User: The target is the hydrogenase 3 maturation endopeptidase HyCI from a Thermoprotei archaeon: MTSSARRDGERKLEELVARVSQRGGRVLILCIGNPLRGDDAFGYLVYRRLKEMGVSTVIYAGSTPENVMGLIARARPSLLIVVDALMGGRSGELVIASLPEVKSPLPLTTHSLPLDVLVRLAGLRPSQVVVLGAYASRLEFGAKPSDEIVGAAEEAALLLLRALSTCRA

The starting binder is a nanobody: QVQLVESGGGLVQAGDSLRLSCAASGRYSSVARLGWFRQAPGKERERVASIARLIDDTDYADSVKGRFTISRDNAKRTLYLQMNTLKPEDTAVYYCAARTFDFERYWGQGTQVTVSS

Modelled complex:
């Protein structure tokens, strides 16, 4: 993500989180990925970092996000932030986009179901979902995550922490 | 799940300084932001200052900028408000507050600050 595009995405995310807070809603973060498959570790790395920072509103689904859709549906979040590795872009580049801006037929994530299907299983509208992704290049089983993905995960975790921390007391 | 207990209030003269403390217990790790609010007789409760638990982000009401400083010590689970150059209009009950990552809020019972002219 370029410096300007990243700032726009960060600002938009902070505004969405603030709006949910003002309306008394709930924000939930869903992290997806297999830490044993190179850059597919992105979601796990973000999850681990958020837990280390003390953020409690994060769920880790491994490679099977369908297994937690019932939990998400019962939580009835106003905003779901999906954290996942993406295909087809520059390695390590962060993307912050609302779900309707992600083309559903072709950005296959590394899990078995497309994101639009997962959203419907969770009982959410696409307008309630934001994707925070990083483009992966290394996906072999047993590979270490690339330096770009490790850096992207740290940036993503800090971005999420800032968005959740700056809402009013 | 988060309990807050204020201390340090009292009666002082205009121009004096006073330091408030707030001890937090329970699930402090769930707290995203801490703050001080105050309520003067006949007025609505207003935000005085707030600080994020995990990042350097603070916010102050215009009426206290330059005079009050909020800080926290995460190891001691304590929030502070240093109040300098106190004025009679600062007279109020001061409340410690915590907001969690789940957007739940917890309040202390308050501590009285009275500034005489």
């Amino acid at each position: 993500m370029t410096s300007s595009a990243r700032r726009d995405g960060e600002r938009k995310l902070e505004e969405l989180v603030a709006r949910v807070s003002q309306r008394g809603g709930r924000v939930l973060i869903l992290c997806i990925g297999n830490p044993l498959r190179g850059d597919d570790a992105f979601g796990y790395l973000v999850y681990r970092r958020l837990k280390e920072m003390g953020v409690s509103t994060v769920i880790y689904a491994g490679s099977t996000p369908e297994n937690v859709m019932g939990l998400i549906a019962r939580a009835r979040p106003s905003l779901l932030i999906v954290v996942d590795a993406l295909m087809g872009g520059r390695s390590g580049e962060l993307v912050i986009a609302s779900l309707p801006e992600v083309k559903s037929p072709l950005p296959l994530t590394t899990h078995s179901l497309p994101l639009d299907v997962l959203v419907r299983l969770a009982g959410l509208r696409p307008s309630q979902v934001v994707v925070l992704g990083a483009y992966a290049s290394r996906l072999e089983f047993g590979a270490k995550p690339s330096d770009e993905i490790v850096g992207a995960a740290e940036e993503a975790a800090l971005l999420l922490l800032r968005a959740l921390s700056t809402c009013r007391a | 799940q988060v309990q807050l207990v204020e201390s340090g209030g009292g009666l002082v003269q205009a121009g004096d300084s006073l330091r408030l403390s707030c001890a937090a217990s329970g699930r402090y790790s769930s707290v995203a932001r801490l703050g001080w609010f105050r309520q003067a007789p006949g007025k609505e409760r207003e935000r005085v200052a707030s600080i994020a638990r995990l990042i350097d982000d603070t916010d102050y009401a215009d009426s206290v900028k330059g005079r009050f400083t909020i800080s926290r010590d995460n190891a001691k689970r304590t929030l502070y408000l240093q109040m300098n150059t106190l004025k009679p209009e600062d007279t109020a009950v001061y409340y410690c507050a915590a907001r969690t990552f789940d957007f739940e809020r917890y309040w202390g019972q308050g501590t009285q600050v009275t500034v005489s002219s």

Where does it sit?

Advisor: It lies across target helices bearing Ser21, Met53 and Leu161, and reaches the loop around Val55 and the tail ending at Ala169. Numbering is sequential along each chain, with no antibody scheme. All structures and outcomes here are computed, and none comes from an experiment.

User: The first design combines Ser29Met in CDR1 with Arg105Lys in CDR3. Ser29 grazes target Gly54, while Arg105 rests against target Ala169 and hydrogen-bonds to its backbone. Is it expected to keep, gain or lose binding?

Advisor: It is likely to gain binding, and becomes the parent sequence for further changes. Met29 brushes target Glu52, Met53 and Gly54, and Lys105 stays against Ala169 without the hydrogen bond. Binder Asp59 also gains a salt bridge with target Arg168. That bridge or methionine's reach may help, but neither change can be credited alone.

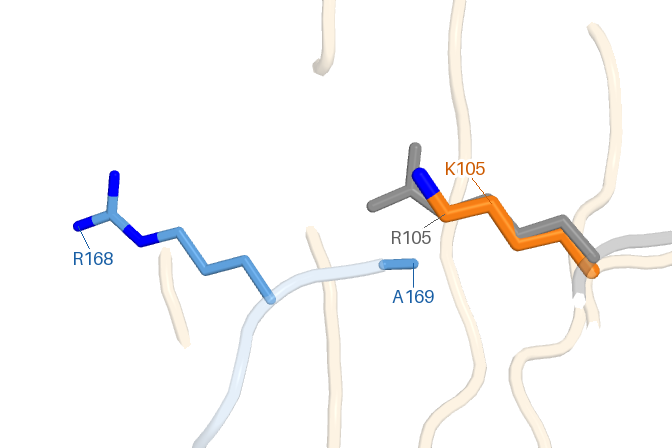
Arg105Lys near target Arg168 and Ala169, with the old side chain gray, the new one orange and target residues blue. Dashes in these pictures mark polar contacts in a single prediction; only those that persist from model to model count as bonds in the text.

User: In CDR2, Asp59 makes that salt bridge, and in CDR3, Phe103 touches target Ser21, Val27 and Cys167. Would Asp59Tyr with Phe103Ile be preferred over the parent sequence?

Advisor: No, the parent sequence is predicted to bind far better. Tyr59 trades the bridge for contact with target Ala169, Ile103 keeps only Ser21, and binder Arg99 lets go of target Cys167. Losing the charge, the ring at 103 or both could be responsible.

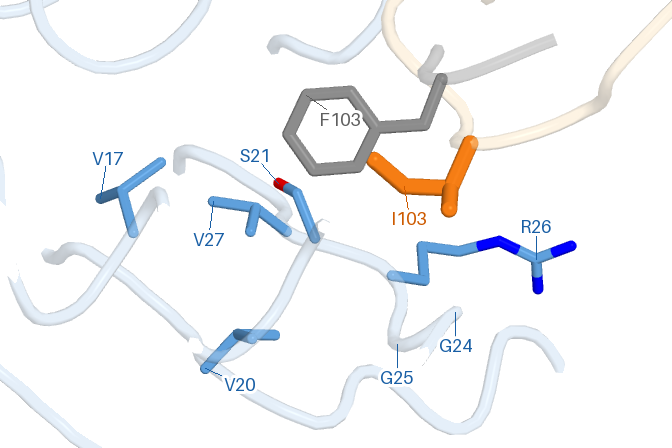
Phe103Ile near target Val17, Val20, Ser21 and Val27.

User: Arg33 in CDR1 hydrogen-bonds to the backbone of target Ser165. Is Arg33Gly favourable or unfavourable for binding?

Advisor: Strongly unfavourable in the prediction, which cannot place the binder reliably. Glycine has no side chain to donate that bond, so an anchor is probably lost.

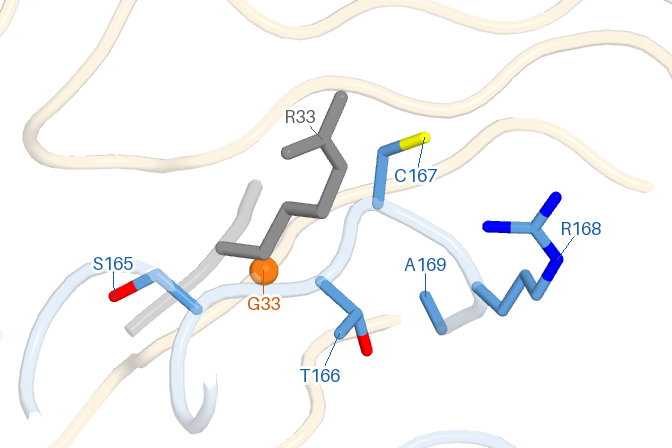
Arg33Gly beside target Ser165 through Ala169.

User: What would you anticipate from Arg33Leu, replacing the same link to target Ser165?

Advisor: A steep decline in predicted binding, again without a dependable pose. Leucine offers bulk but no side-chain donor, suggesting that arginine's reach and polar tip are what matter.

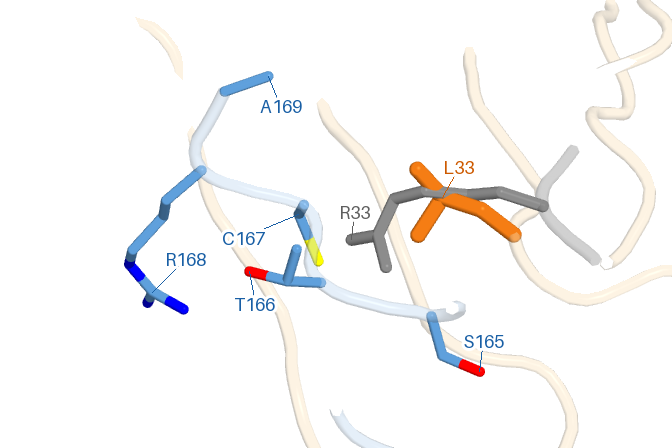
Arg33Leu beside target Ser165 through Ala169.

User: Leu54 in CDR2 touches target Met53 and Leu161, and Phe101 in CDR3 nestles among target Gly54, Val55, Leu161 and Leu164. What consequence does Leu54Val with Phe101Lys have?

Advisor: Predicted binding becomes much weaker, and the pose is too uncertain to read contacts from. Burying lysine's charge in a nonpolar patch is a plausible cause, though the shorter valine may contribute.

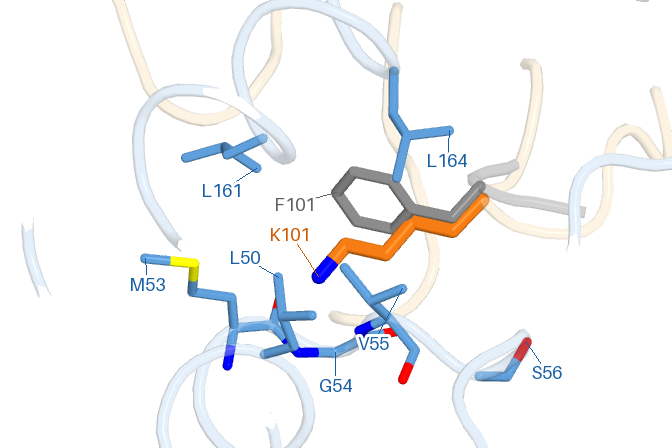
Phe101Lys laid onto the parent sequence's pose, near target Val55, Leu161 and Leu164.

User: Binder Arg53 in CDR2 hydrogen-bonds to the backbone of target Met53. Should Arg53Lys keep, gain or lose binding?

Advisor: It is likely to gain binding, and joins the parent sequence. Lys53 has no lasting target contact, and binder Asp59 loses its salt bridge. However, binder Arg33 and Asp59 now touch target Cys167, and binder Arg99 bonds to the backbone of target Thr166. The benefit may be indirect, through a better fit along the tail.

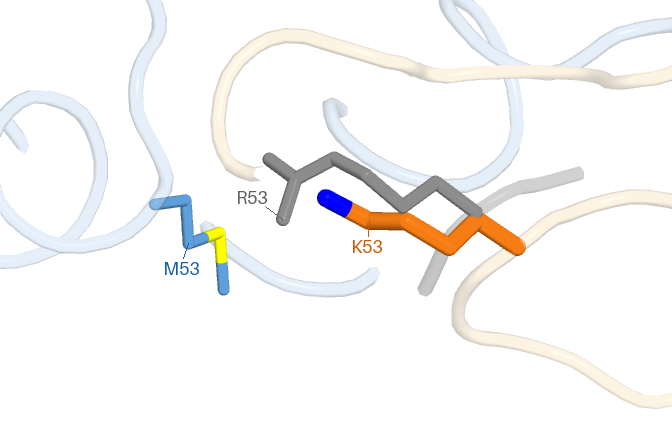
Arg53Lys beside target Met53.

User: Met29 now rests on target Gly54, and Ile55 in CDR2 on target Leu161 and Arg162. Would Met29Ser with Ile55Val be preferred?

Advisor: No, the parent sequence is expected to bind better. Ser29 only skims Gly54, and the new valine keeps Leu161 but loses Arg162. Binder Arg47 also comes near the like charge of target Arg168. Reduced packing and repulsion may both count, and the two changes cannot be separated.

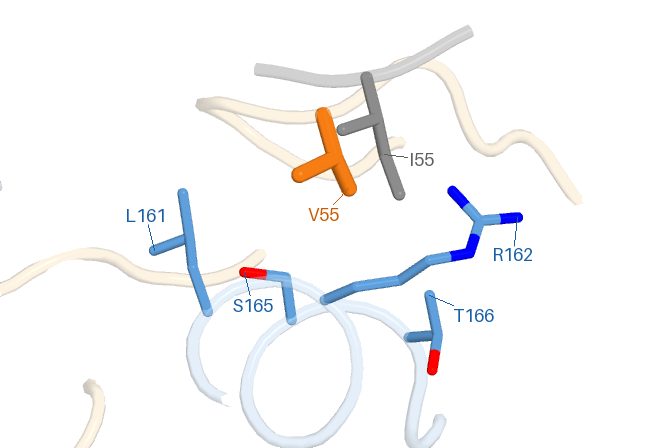
Ile55Val near target Leu161, Arg162, Ser165 and Thr166.

User: Ala32 in CDR1 makes only glancing contact with target Leu164 and Ser165. State whether Ala32Ile is favourable or unfavourable.

Advisor: Highly unfavourable, as modelled, with no trustworthy placement of the binder. There is probably too little room here for a larger, branched side chain.

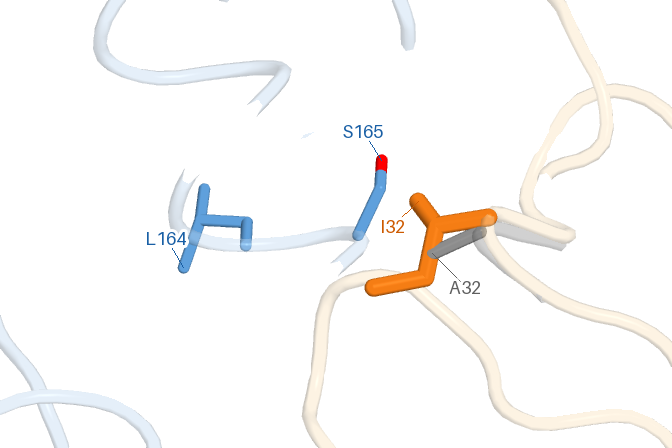
Ala32Ile laid onto the parent sequence's pose, near target Leu164 and Ser165.

User: What would you anticipate from Phe101Ile alone, replacing the ring against target Gly54, Val55, Leu161 and Leu164?

Advisor: A large decline in computed binding. No convincing pose emerges even though isoleucine is nonpolar, which suggests that this patch selects for size and shape too.

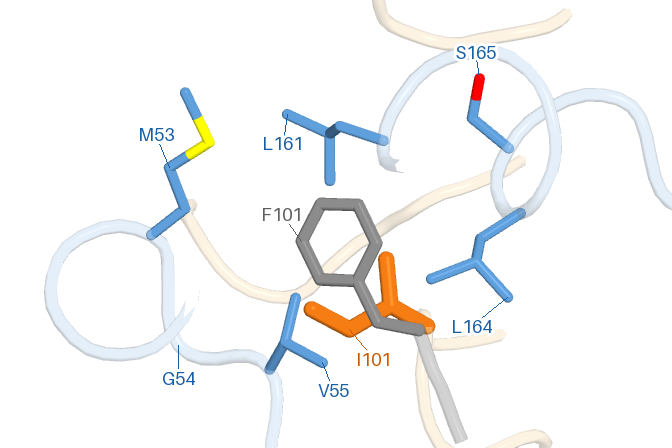
Phe101Ile near target Gly54, Val55, Leu161 and Leu164.

User: Leu54 currently touches target Leu161, part of the patch under Phe101. What does Leu54Met with Phe101Leu do to binding?

Advisor: It is predicted to become far weaker. Met54 scarcely reaches Leu161, while Leu101 holds target Val55, Leu161 and Leu164 but loses Gly54. Either change could loosen this nonpolar cluster.

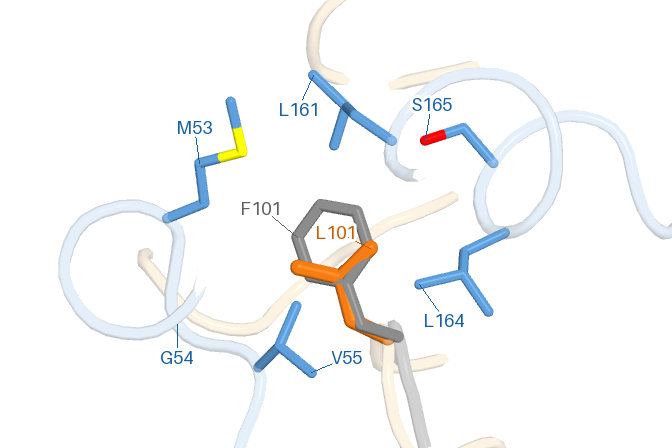
Phe101Leu near target Gly54, Val55, Leu161 and Leu164.

User: Asp102 in CDR3 hydrogen-bonds to target Ser56. Is Asp102Tyr expected to keep, gain or lose binding?

Advisor: It is likely to lose a great deal. Tyr102 still bonds to Ser56, adds a bond to its backbone and lies against it and target Thr57, so local contacts do not explain the loss. The missing negative charge may matter, as may the loss of the tail contacts that came with Arg53Lys.

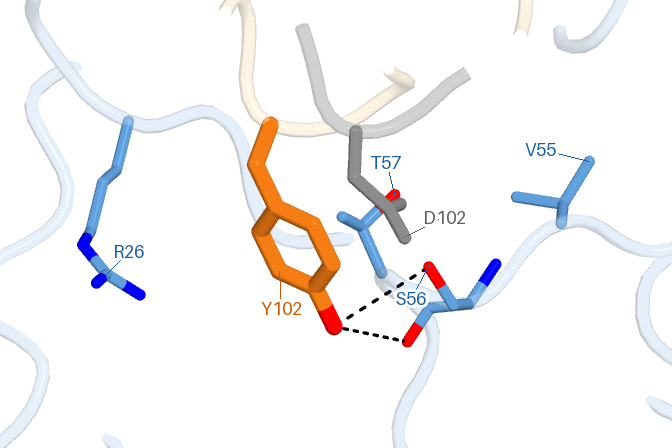
Asp102Tyr near target Arg26, Val55, Ser56 and Thr57.

User: Phe103 now touches target Val17, Ser21 and Val27. Would Phe103Ile on its own be preferred?

Advisor: No, the parent sequence binds far better in the prediction. Ile103 retains Ser21 but misses both valines, which probably take the longer ring to reach. This change is therefore costly even without Asp59Tyr.

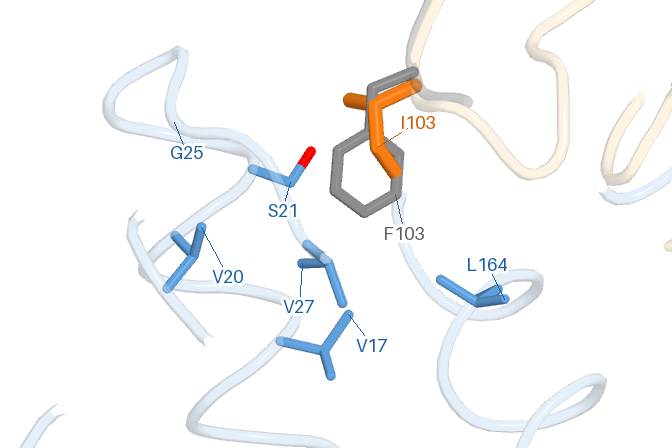
Phe103Ile near target Val17, Ser21, Val27 and Leu164.

User: Is Phe103Val, replacing the same ring against those target valines, favourable or unfavourable?

Advisor: It is predicted to be very unfavourable. Val103 touches target Ser21 and Gly24, but neither valine. Like isoleucine, it seems too short to cover that surface.

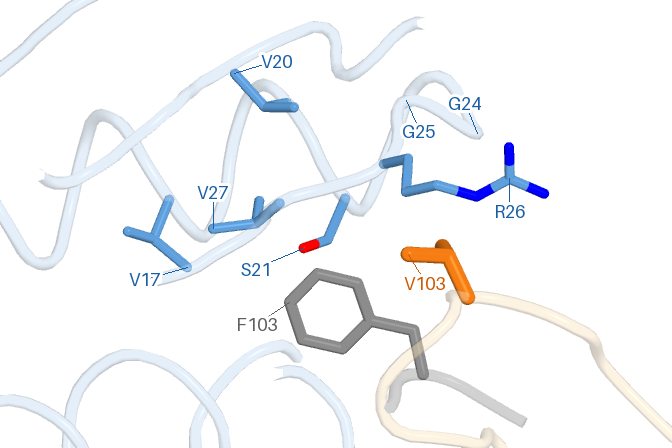
Phe103Val near target Val17, Ser21, Gly24 and Val27.

User: Back at Phe101, against target Gly54, Val55, Leu161 and Leu164, what would you anticipate from Phe101Leu alone?

Advisor: A sharp decline in expected binding. Leu101 keeps all those partners and adds target Met53, although the tail contacts rearrange. Touching the same residues apparently does not reproduce the fit of a broad, flat ring.

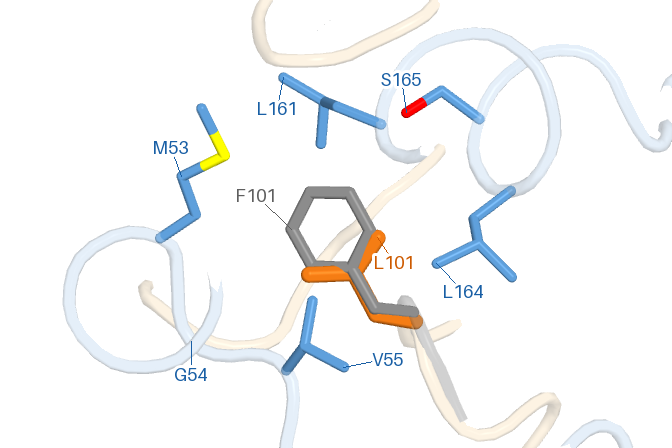
Phe101Leu near target Met53, Gly54, Val55, Leu161 and Leu164.

User: What consequence does Asp102Glu have, given aspartate's hydrogen bond to target Ser56?

Advisor: Predicted binding becomes stronger, and the change enters the parent sequence. Glu102 preserves the bond and also rests against target Thr57. Unlike tyrosine, it adds reach while keeping the charge and leaving other contacts undisturbed, which may explain the difference.

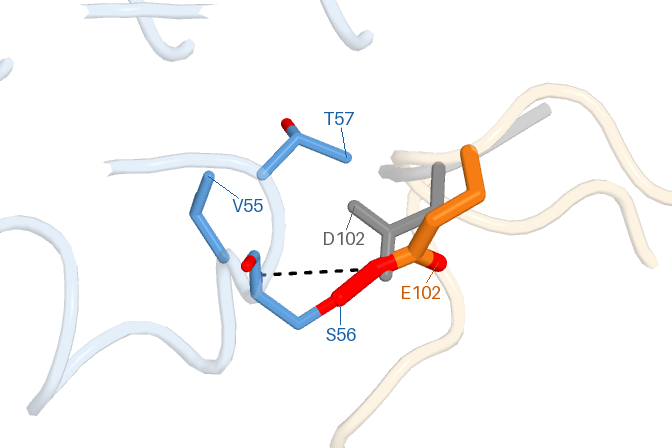
Asp102Glu near target Val55, Ser56 and Thr57.

User: Asp59 lies against target Cys167. Should Asp59Glu keep, gain or lose binding?

Advisor: It is likely to keep about the same binding, so the parent sequence retains aspartate. Glu59 also touches Cys167, and its extra length appears to find nothing new.

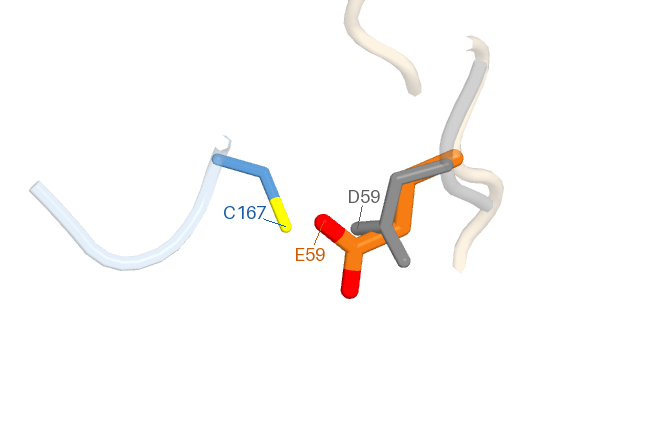
Asp59Glu beside target Cys167.

User: Arg33 now touches target Thr166 and Cys167 while bonding to the Ser165 backbone. Would Arg33Ala be preferred?

Advisor: No, the parent sequence is predicted to bind much better, and this design has no well-defined pose. Like glycine and leucine, alanine cannot supply arginine's hydrogen bond, a likely common cause.

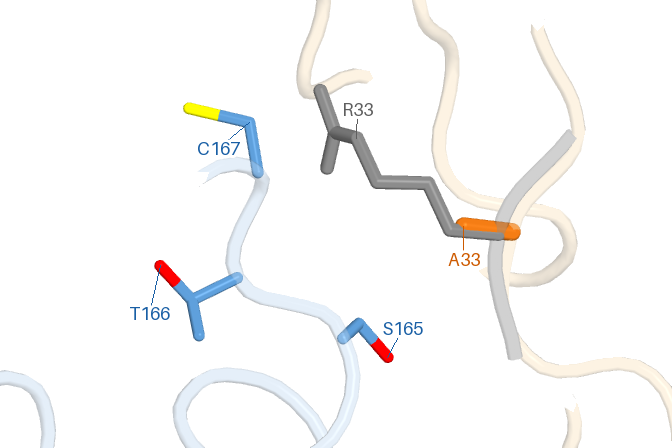
Arg33Ala laid onto the parent sequence's pose, near target Ser165, Thr166 and Cys167.

User: Which design is best overall?

Advisor: The one carrying Ser29Met, Arg53Lys, Asp102Glu and Arg105Lys. It is predicted to bind far better than the start, with a confidently modelled interface.

Its sequence is: QVQLVESGGGLVQAGDSLRLSCAASGRYMSVARLGWFRQAPGKERERVASIAKLIDDTDYADSVKGRFTISRDNAKRTLYLQMNTLKPEDTAVYYCAARTFEFEKYWGQGTQVTVSS

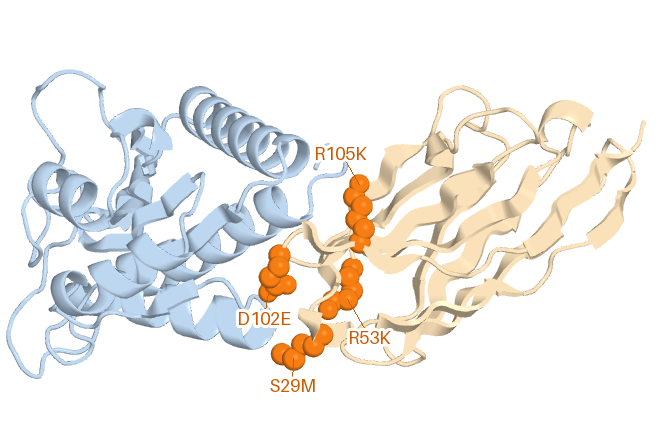
The final complex, with the target pale blue, the binder pale orange and side chains that differ from the start as orange spheres.

User: What does this target want from a binder?

Advisor: The predictions favour two phenylalanines in CDR3: Phe101 against target Val55, Leu161 and Leu164, and Phe103 against target Val17, Ser21 and Val27. They also favour Arg33, whose long side chain donates a hydrogen bond to the target backbone at Ser165. Binder Arg99 bonds to nearby backbone, though no design tests it.

Around these anchors, they prefer lysine to arginine at binder position 53 and glutamate to aspartate at 102, while either acid serves at 59. Binder Met29, Leu54 and Ile55 supply nonpolar packing, but they, like Lys105, are only changed in pairs, so their individual worth is uncertain.

The predictions argue against replacing either ring with an aliphatic side chain, putting a small or nonpolar residue at 33, crowding position 32 with isoleucine, or placing tyrosine at 102. Extra contact seems most useful when the aromatic packing and the hold on the target's tail stay intact.